# Substitutions in a Minibinder Against Calcium and Integrin-Binding Family Member 3, Isoform 2

Target, calcium and integrin-binding family member 3 (isoform 2): MGNKQTVFTHEQLEAYQDNPFRQRIAQVFSEDGDGHMTLDNFLDMFSVMSEMAPRDLKAYYAFKIYDFNNDDYICAWDLEQTVTKLTRGGLSAEEVSLVCEKVLDEADGDHDGRLSLEDFQNMILRAPDFLSTFHIRI

Starting minibinder: DDDDEEEEERKRRRTRKLARILIKMMVSVLIVYLKLLAIIFLALADDDDDDDDESDSEVAEILRPYKEFHRYNTYELKELIKEL

Every structure and every binding outcome reported here was computed by a structure prediction model; none was measured in the laboratory.

## A38R

The first design replaced A38, in the second half of the binder's helix 1, with arginine. It came out ahead of the starting design in the prediction and became the incumbent. A38 had rested against the target's F46, and R38 did the same with a much longer, positively charged side chain. Two neighboring contacts disappeared: binder L37 with target Y16, and binder D56 with target T9. The listed contacts therefore do not explain the gain. R38 was carried forward.

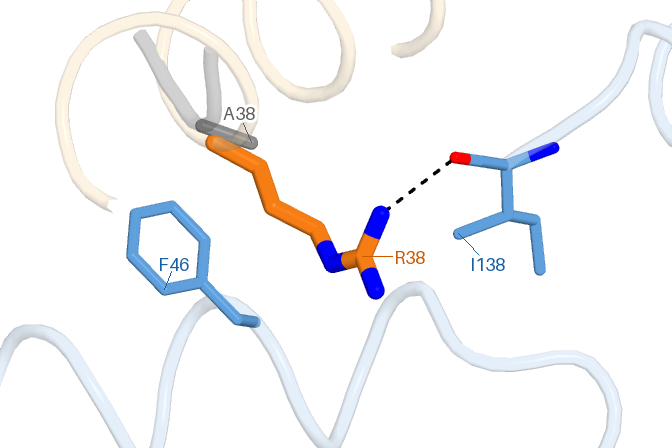
Close-up of A38R with target residues F46 and I138; the old side chain is gray, the new one orange and the target's residues blue. Here and below, any dashes link polar atoms that lie close in one sampled model; the text follows the consensus of the predictions, so the two can differ.

## S28A and L34F

This design carried two substitutions in helix 1, S28A and L34F. The modelled interface improved, and both changes were kept in the new incumbent. At position 28, serine had only grazed the target's T133, and alanine did likewise. At position 34, leucine had contacted the target's M45 and M49; phenylalanine held both and added I25 and F29. The wider hydrophobic contact of the larger aromatic ring probably helped, but the two substitutions were made together, so neither can be credited alone.

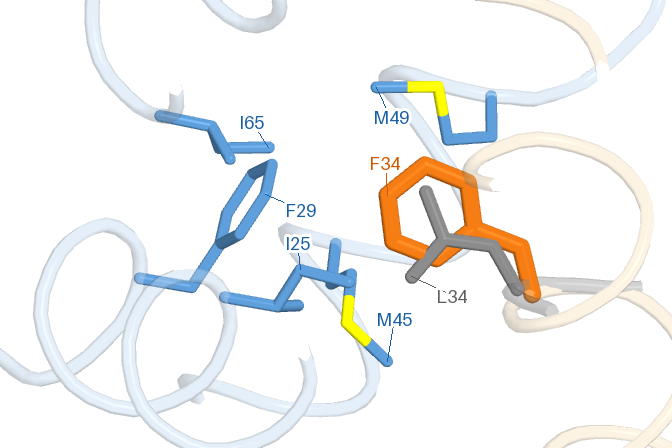
Close-up of L34F with target residues I25, F29, M45, M49 and I65.

## V27F

Position 27, near the middle of helix 1, was changed from valine to phenylalanine. Predicted affinity increased, and F27 entered the incumbent. V27 had touched the target's F130 and F134. F27 kept F130, gave up F134, and reached K58, A62, F120 and I124. Nearby, binder M26 gained F120 but lost L86, while binder T15 and R20 picked up E106 and R126. As this was the only substitution, the gain belongs to it. A likely reason is that the large aromatic side chain filled more of a mostly hydrophobic part of the target than valine could.

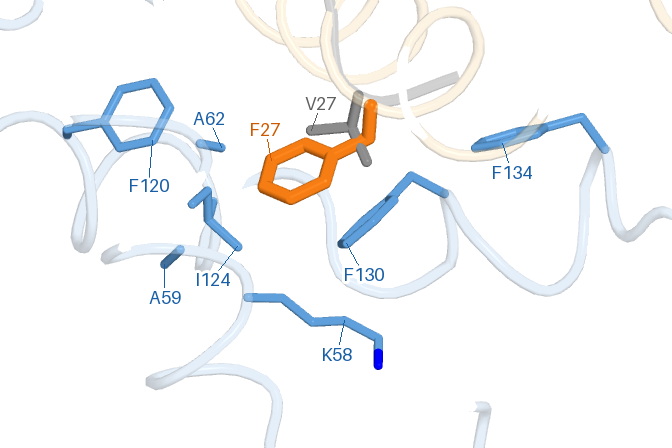
Close-up of V27F with target residues K58, A59, A62, F120, I124, F130 and F134.

## A19F

The next design placed phenylalanine at position 19, toward the start of helix 1, where the incumbent had alanine. The prediction was essentially unchanged, and A19 was retained. Alanine had made only slight contact with the target's V103 and M123. Phenylalanine touched both more fully, along with E106, A107 and R126. Meanwhile, binder T15 lost K102, R16 lost E106 and R20 lost R126. The new contacts may have been offset by those losses, since the larger ring occupied a region that neighboring side chains had been using.

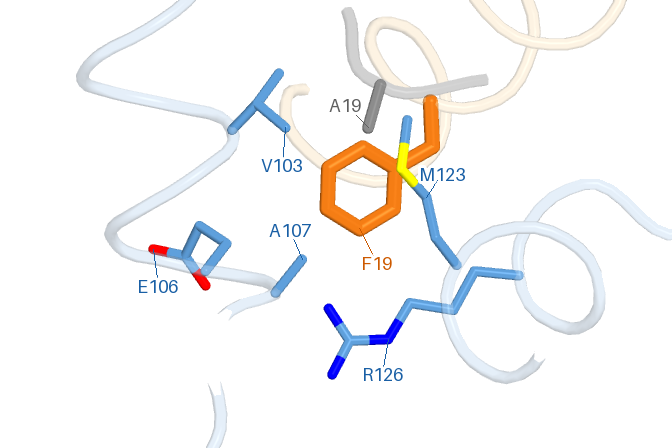
Close-up of A19F with target residues V103, E106, A107, M123 and R126.

## F41I

F41, near the end of helix 1, was replaced by isoleucine. Neither design was clearly ahead in the prediction, so phenylalanine stayed. F41 had contacted the target's L39, L43 and F46; I41 kept F46, gained F42 and lost the two leucines. Elsewhere, binder K67 formed a salt bridge with target E11, while binder A43 lost its contact with F8. Both side chains are hydrophobic, which plausibly explains why this greasy part of the target accepted either.

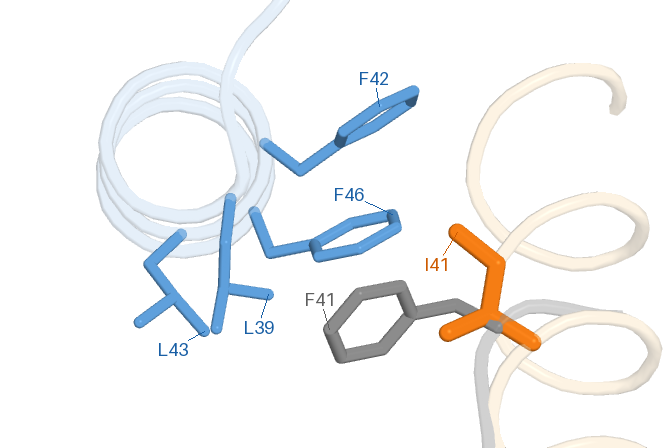
Close-up of F41I with target residues L39, F42, L43 and F46.

## F27N and F34R

Two phenylalanines of helix 1 were exchanged for polar residues in one design, F27N and F34R. It came out far behind the incumbent in the prediction, and neither substitution was kept. F27 had rested among the target's K58, A62, F120, I124 and F130, and F34 among I25, F29, M45 and M49. With asparagine and arginine in their places, the model could no longer position the binder reliably, so no replacement contacts can be described. The probable cause is that polar and charged groups are poor partners for such hydrophobic surroundings. How much each substitution contributed remains unknown.

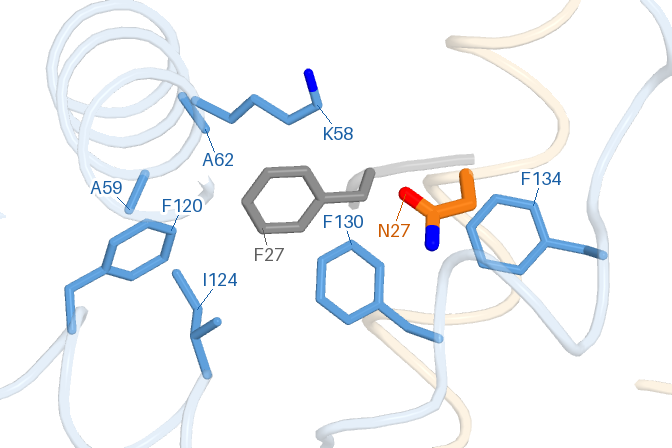
F27N laid onto the earlier design's pose, with target residues K58, A59, A62, F120, I124, F130 and F134.

## I81L

In helix 2, close to the binder's C-terminal end, I81 was changed to leucine. Predicted affinity held level, and isoleucine remained. I81 had met the target's L91, E95 and V99. L81 kept E95 and V99 but exchanged L91 for L98. The two side chains are isomers of equal size and similar hydrophobicity, so a near-even result is unsurprising.

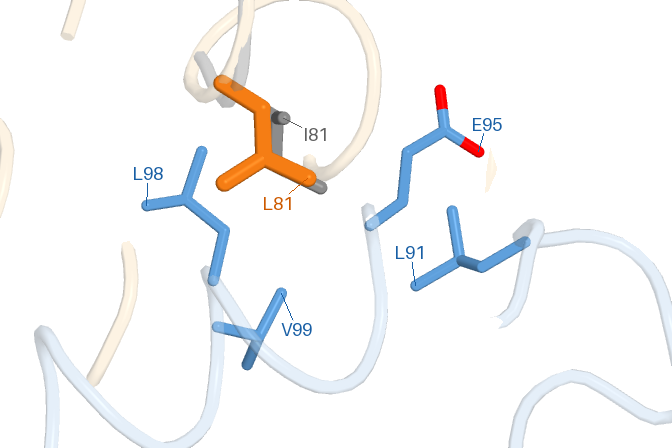
Close-up of I81L with target residues L91, E95, L98 and V99.

## L37M

L37, in the second half of helix 1, was replaced by methionine. The modelled interface was neither better nor worse overall, and leucine was retained. L37 had touched the target's M45 and F46; M37 kept F46 and traded M45 for Y16. Methionine is longer and more flexible than leucine but still hydrophobic, which may be why the swap altered the contacts without altering the outcome.

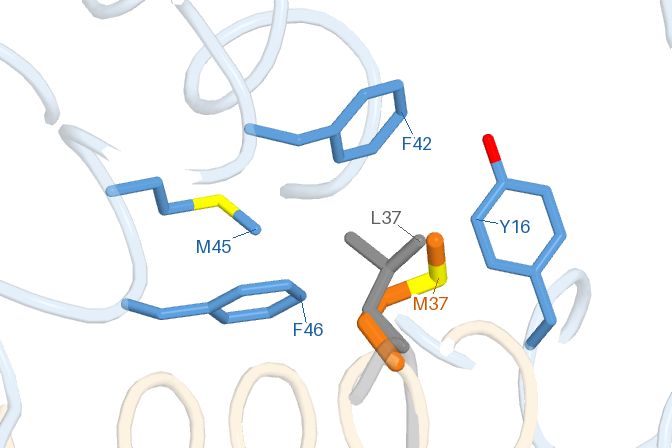
Close-up of L37M with target residues Y16, F42, M45 and F46.

## D56E

D56, in the first part of helix 2, was extended to glutamate. The result was a near tie, leaving aspartate in the incumbent. D56 had formed a hydrogen bond with the target's Q12. E56 lost that bond and instead lay against T9. Binder L37 also shifted, from target F46 to F42. The negative charge was preserved, and the prediction appeared insensitive to the exchange of one polar neighbor for another.

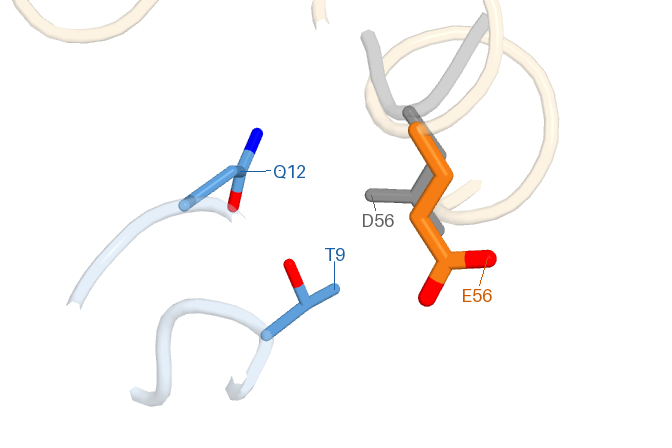
Close-up of D56E with target residues T9 and Q12.

## M26S and V29Q

This design introduced two polar residues into the middle of helix 1, M26S and V29Q. The modelled interface deteriorated severely, and both original residues were kept. M26 had touched the target's Y66, T82 and F120, and V29 had touched F21 and L86. The backbones at these positions had also hydrogen-bonded to Y66 and N19, respectively. After the substitutions, the binder had no dependable predicted placement. Loss of hydrophobic side chains facing largely hydrophobic target residues is the likely reason, although the pair cannot be separated.

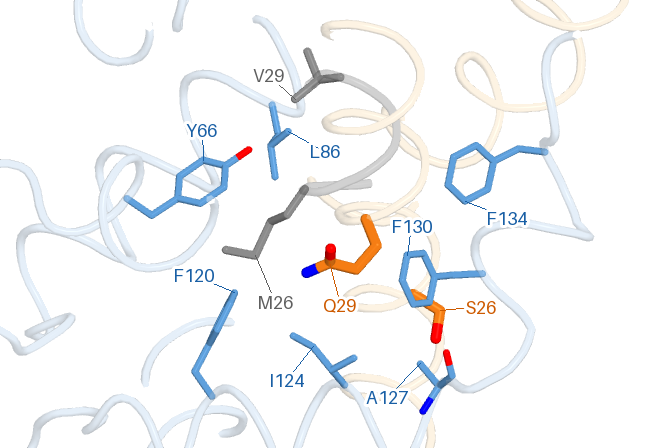
M26S and V29Q laid onto the earlier design's pose, with target residues Y66, L86, F120, I124, A127, F130 and F134.

## F34V and L36I

Position 34 was revisited with valine, alongside L36I, also in helix 1. The design came out ahead in the prediction, and both substitutions were carried into a new incumbent. F34 had contacted the target's I25, F29, M45 and M49. The smaller V34 gave up I25 and F29, kept both methionines and gained F46. At position 36, leucine and isoleucine alike made only slight contact with A15. Elsewhere, binder R16 formed a salt bridge with target E106, though it also sat near the like-charged R126, and binder L30 gained M49. The contacts do not settle why this pair did better, and neither substitution was tested alone.

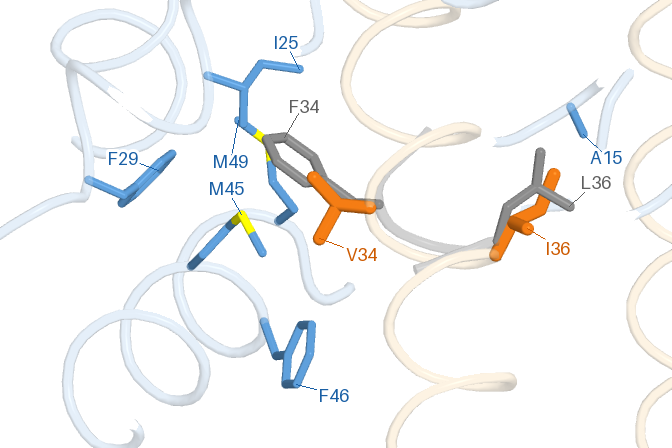
Close-up of F34V and L36I with target residues A15, I25, F29, M45, F46 and M49.

## L37M and T74I

L37M was tried again on the new incumbent, now with T74I in helix 2. Predicted affinity showed no clear change, and neither substitution was adopted. L37 had touched only the target's Y16; M37 kept it and added F42 and M45. At position 74, threonine and isoleucine both met T87. Binder D52 and D56 gained T9 and E11, while binder F27 lost F120. That loss at a broad hydrophobic contact may have offset the gains.

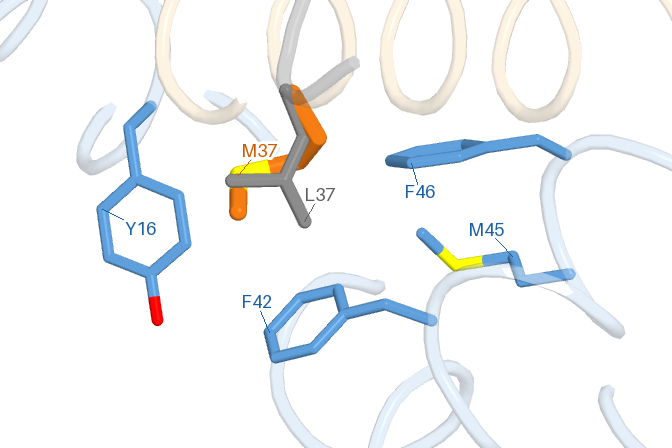
Close-up of L37M with target residues Y16, F42, M45 and F46.

## D52H and L63Y

Two helix 2 positions were changed together, D52H and L63Y. The prediction placed this design level with the incumbent, which was left unaltered. D52 had no steady partner on the target, whereas the side chain of H52 hydrogen-bonded to the backbone of Q5. L63 had touched A15; Y63 reached E11 and E14 as well. Binder I23, however, lost F130. Added contacts around helix 2 thus brought no predicted benefit, perhaps because polar contacts at this site contribute little.

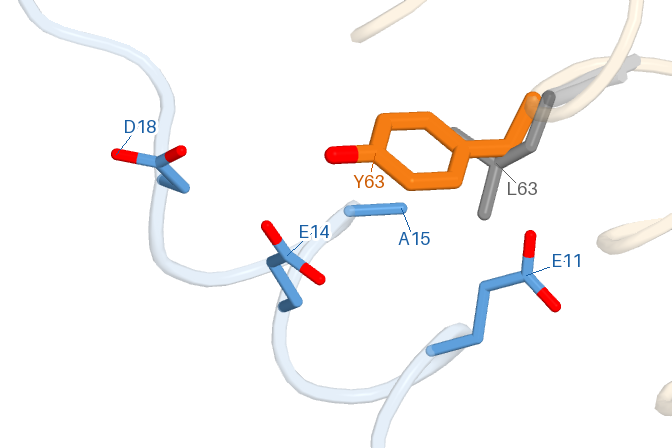
Close-up of L63Y with target residues E11, E14, A15 and D18.

## K24R

K24, in helix 1, was replaced by arginine, which preserved its positive charge. The outcome was about even, so lysine stayed. K24 had rested against the target's F130. R24 maintained that contact and added a salt bridge with D129, and binder R16 touched E106. The extra charge pairing did not translate into a predicted gain, and the contacts alone do not show why.

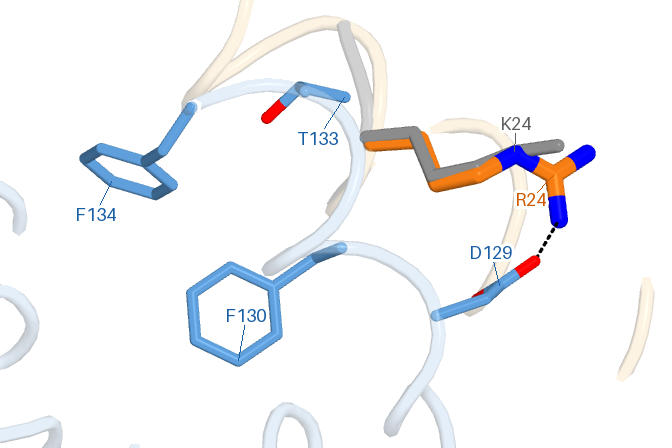
Close-up of K24R with target residues D129, F130, T133 and F134.

## L37M on its own in the newer incumbent

Here L37M was the only substitution. Once more, the modelled interface was not meaningfully changed, and L37 remained. Leucine had contacted the target's Y16. Methionine left it and sat only loosely near F42, M45 and F46, while binder R16 moved away from the like-charged R126. The result suggested that position 37 tolerates either hydrophobic side chain.

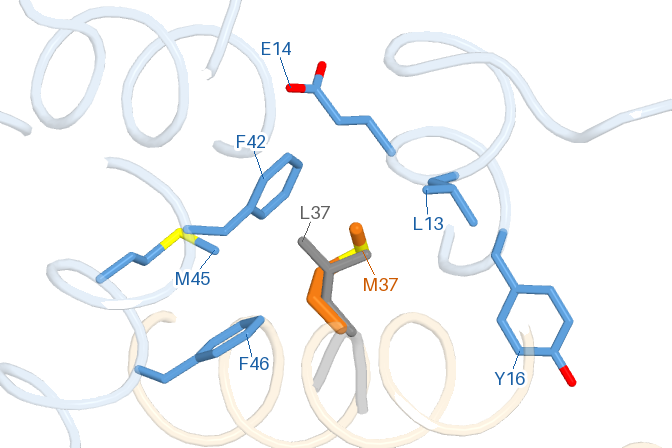
Close-up of L37M with target residues L13, E14, Y16, F42, M45 and F46.

## K24R and D49E

K24R returned together with D49E, at the start of helix 2. This design performed on a par with the incumbent in the prediction, and neither change was kept. R24 lost K24's contact with the target's F130 and made only light contact with T133; this time no salt bridge with D129 appeared. D49 had only brushed M1, and E49 found no steady partner. Both substitutions preserved charge at weakly engaged positions, which fits the flat result.

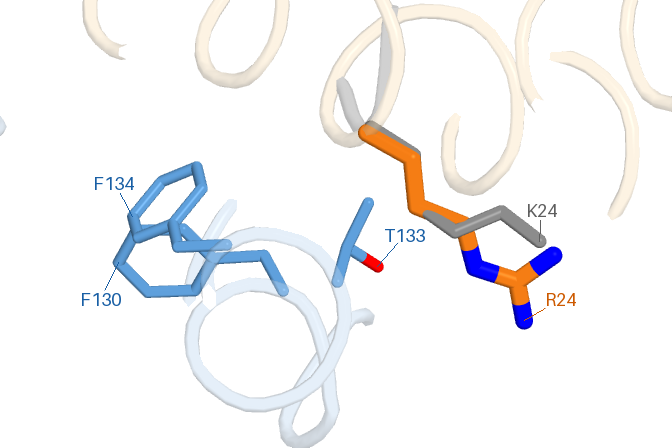
Close-up of K24R with target residues F130, T133 and F134.

## K24R and F41L

The last design combined K24R with F41L, both in helix 1. Predicted affinity was again roughly unchanged, and the incumbent stood. R24 recovered the salt bridge with the target's D129 and touched F130 and T133. F41 had met L39, F42 and F46, but L41 kept only F42. Binder R16 also lost its salt bridge with E106. Gains at one end of the helix may have balanced losses elsewhere.

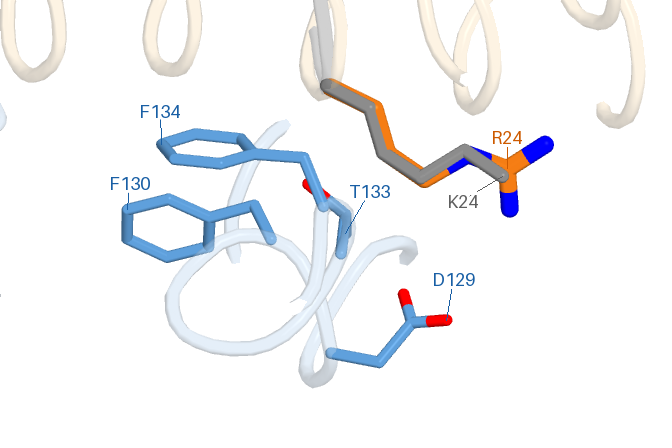
Close-up of K24R with target residues D129, F130, T133 and F134.

## Final design

The overall best was the design carrying A38R, S28A, V27F, F34V and L36I, with valine at position 34 in place of the original leucine. It came out far ahead of the starting design in the prediction.

Final minibinder: DDDDEEEEERKRRRTRKLARILIKMMFAVLIVYVKILRIIFLALADDDDDDDDESDSEVAEILRPYKEFHRYNTYELKELIKEL

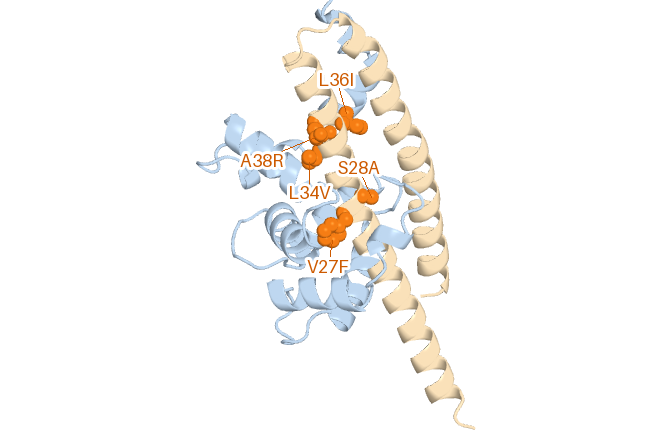
The whole final complex, with the target in pale blue, the binder in pale orange, and side chains that differ from the start shown as orange spheres.

## What this target wants from a binder

The predictions favored a helix 1 with a continuous hydrophobic face. Position 27 gave the clearest lesson: phenylalanine outperformed valine when changed alone, reaching the target's K58, A62, F120, I124 and F130. Position 34 called for a hydrophobic side chain near M45 and M49. Valine was in the final design, but its separate effect, and its merit against the original leucine, were not established. M26 and V29 were best left hydrophobic beside Y66, F120, F21 and L86.

Polar or charged replacements on this face were the main thing to avoid. The pairs F27N with F34R and M26S with V29Q were both predicted to be far worse, although the share of each substitution is unknown. At position 38, by contrast, arginine was favored over alanine, for reasons the contacts did not reveal.

Other positions were forgiving. Leucine and methionine were interchangeable at 37, as were isoleucine and leucine at 81; phenylalanine could give way to isoleucine at 41, or to leucine when paired with K24R. Lysine and arginine served equally at 24, even when arginine paired with D129. In helix 2, K78 bridged to E95 and H70 bonded to the backbone of L86 in the final model; neither was varied, so their importance remains open. More contacts did not reliably mean stronger predicted binding: the predictions favored hydrophobic fit along the middle of helix 1 over extra contacts at its edges.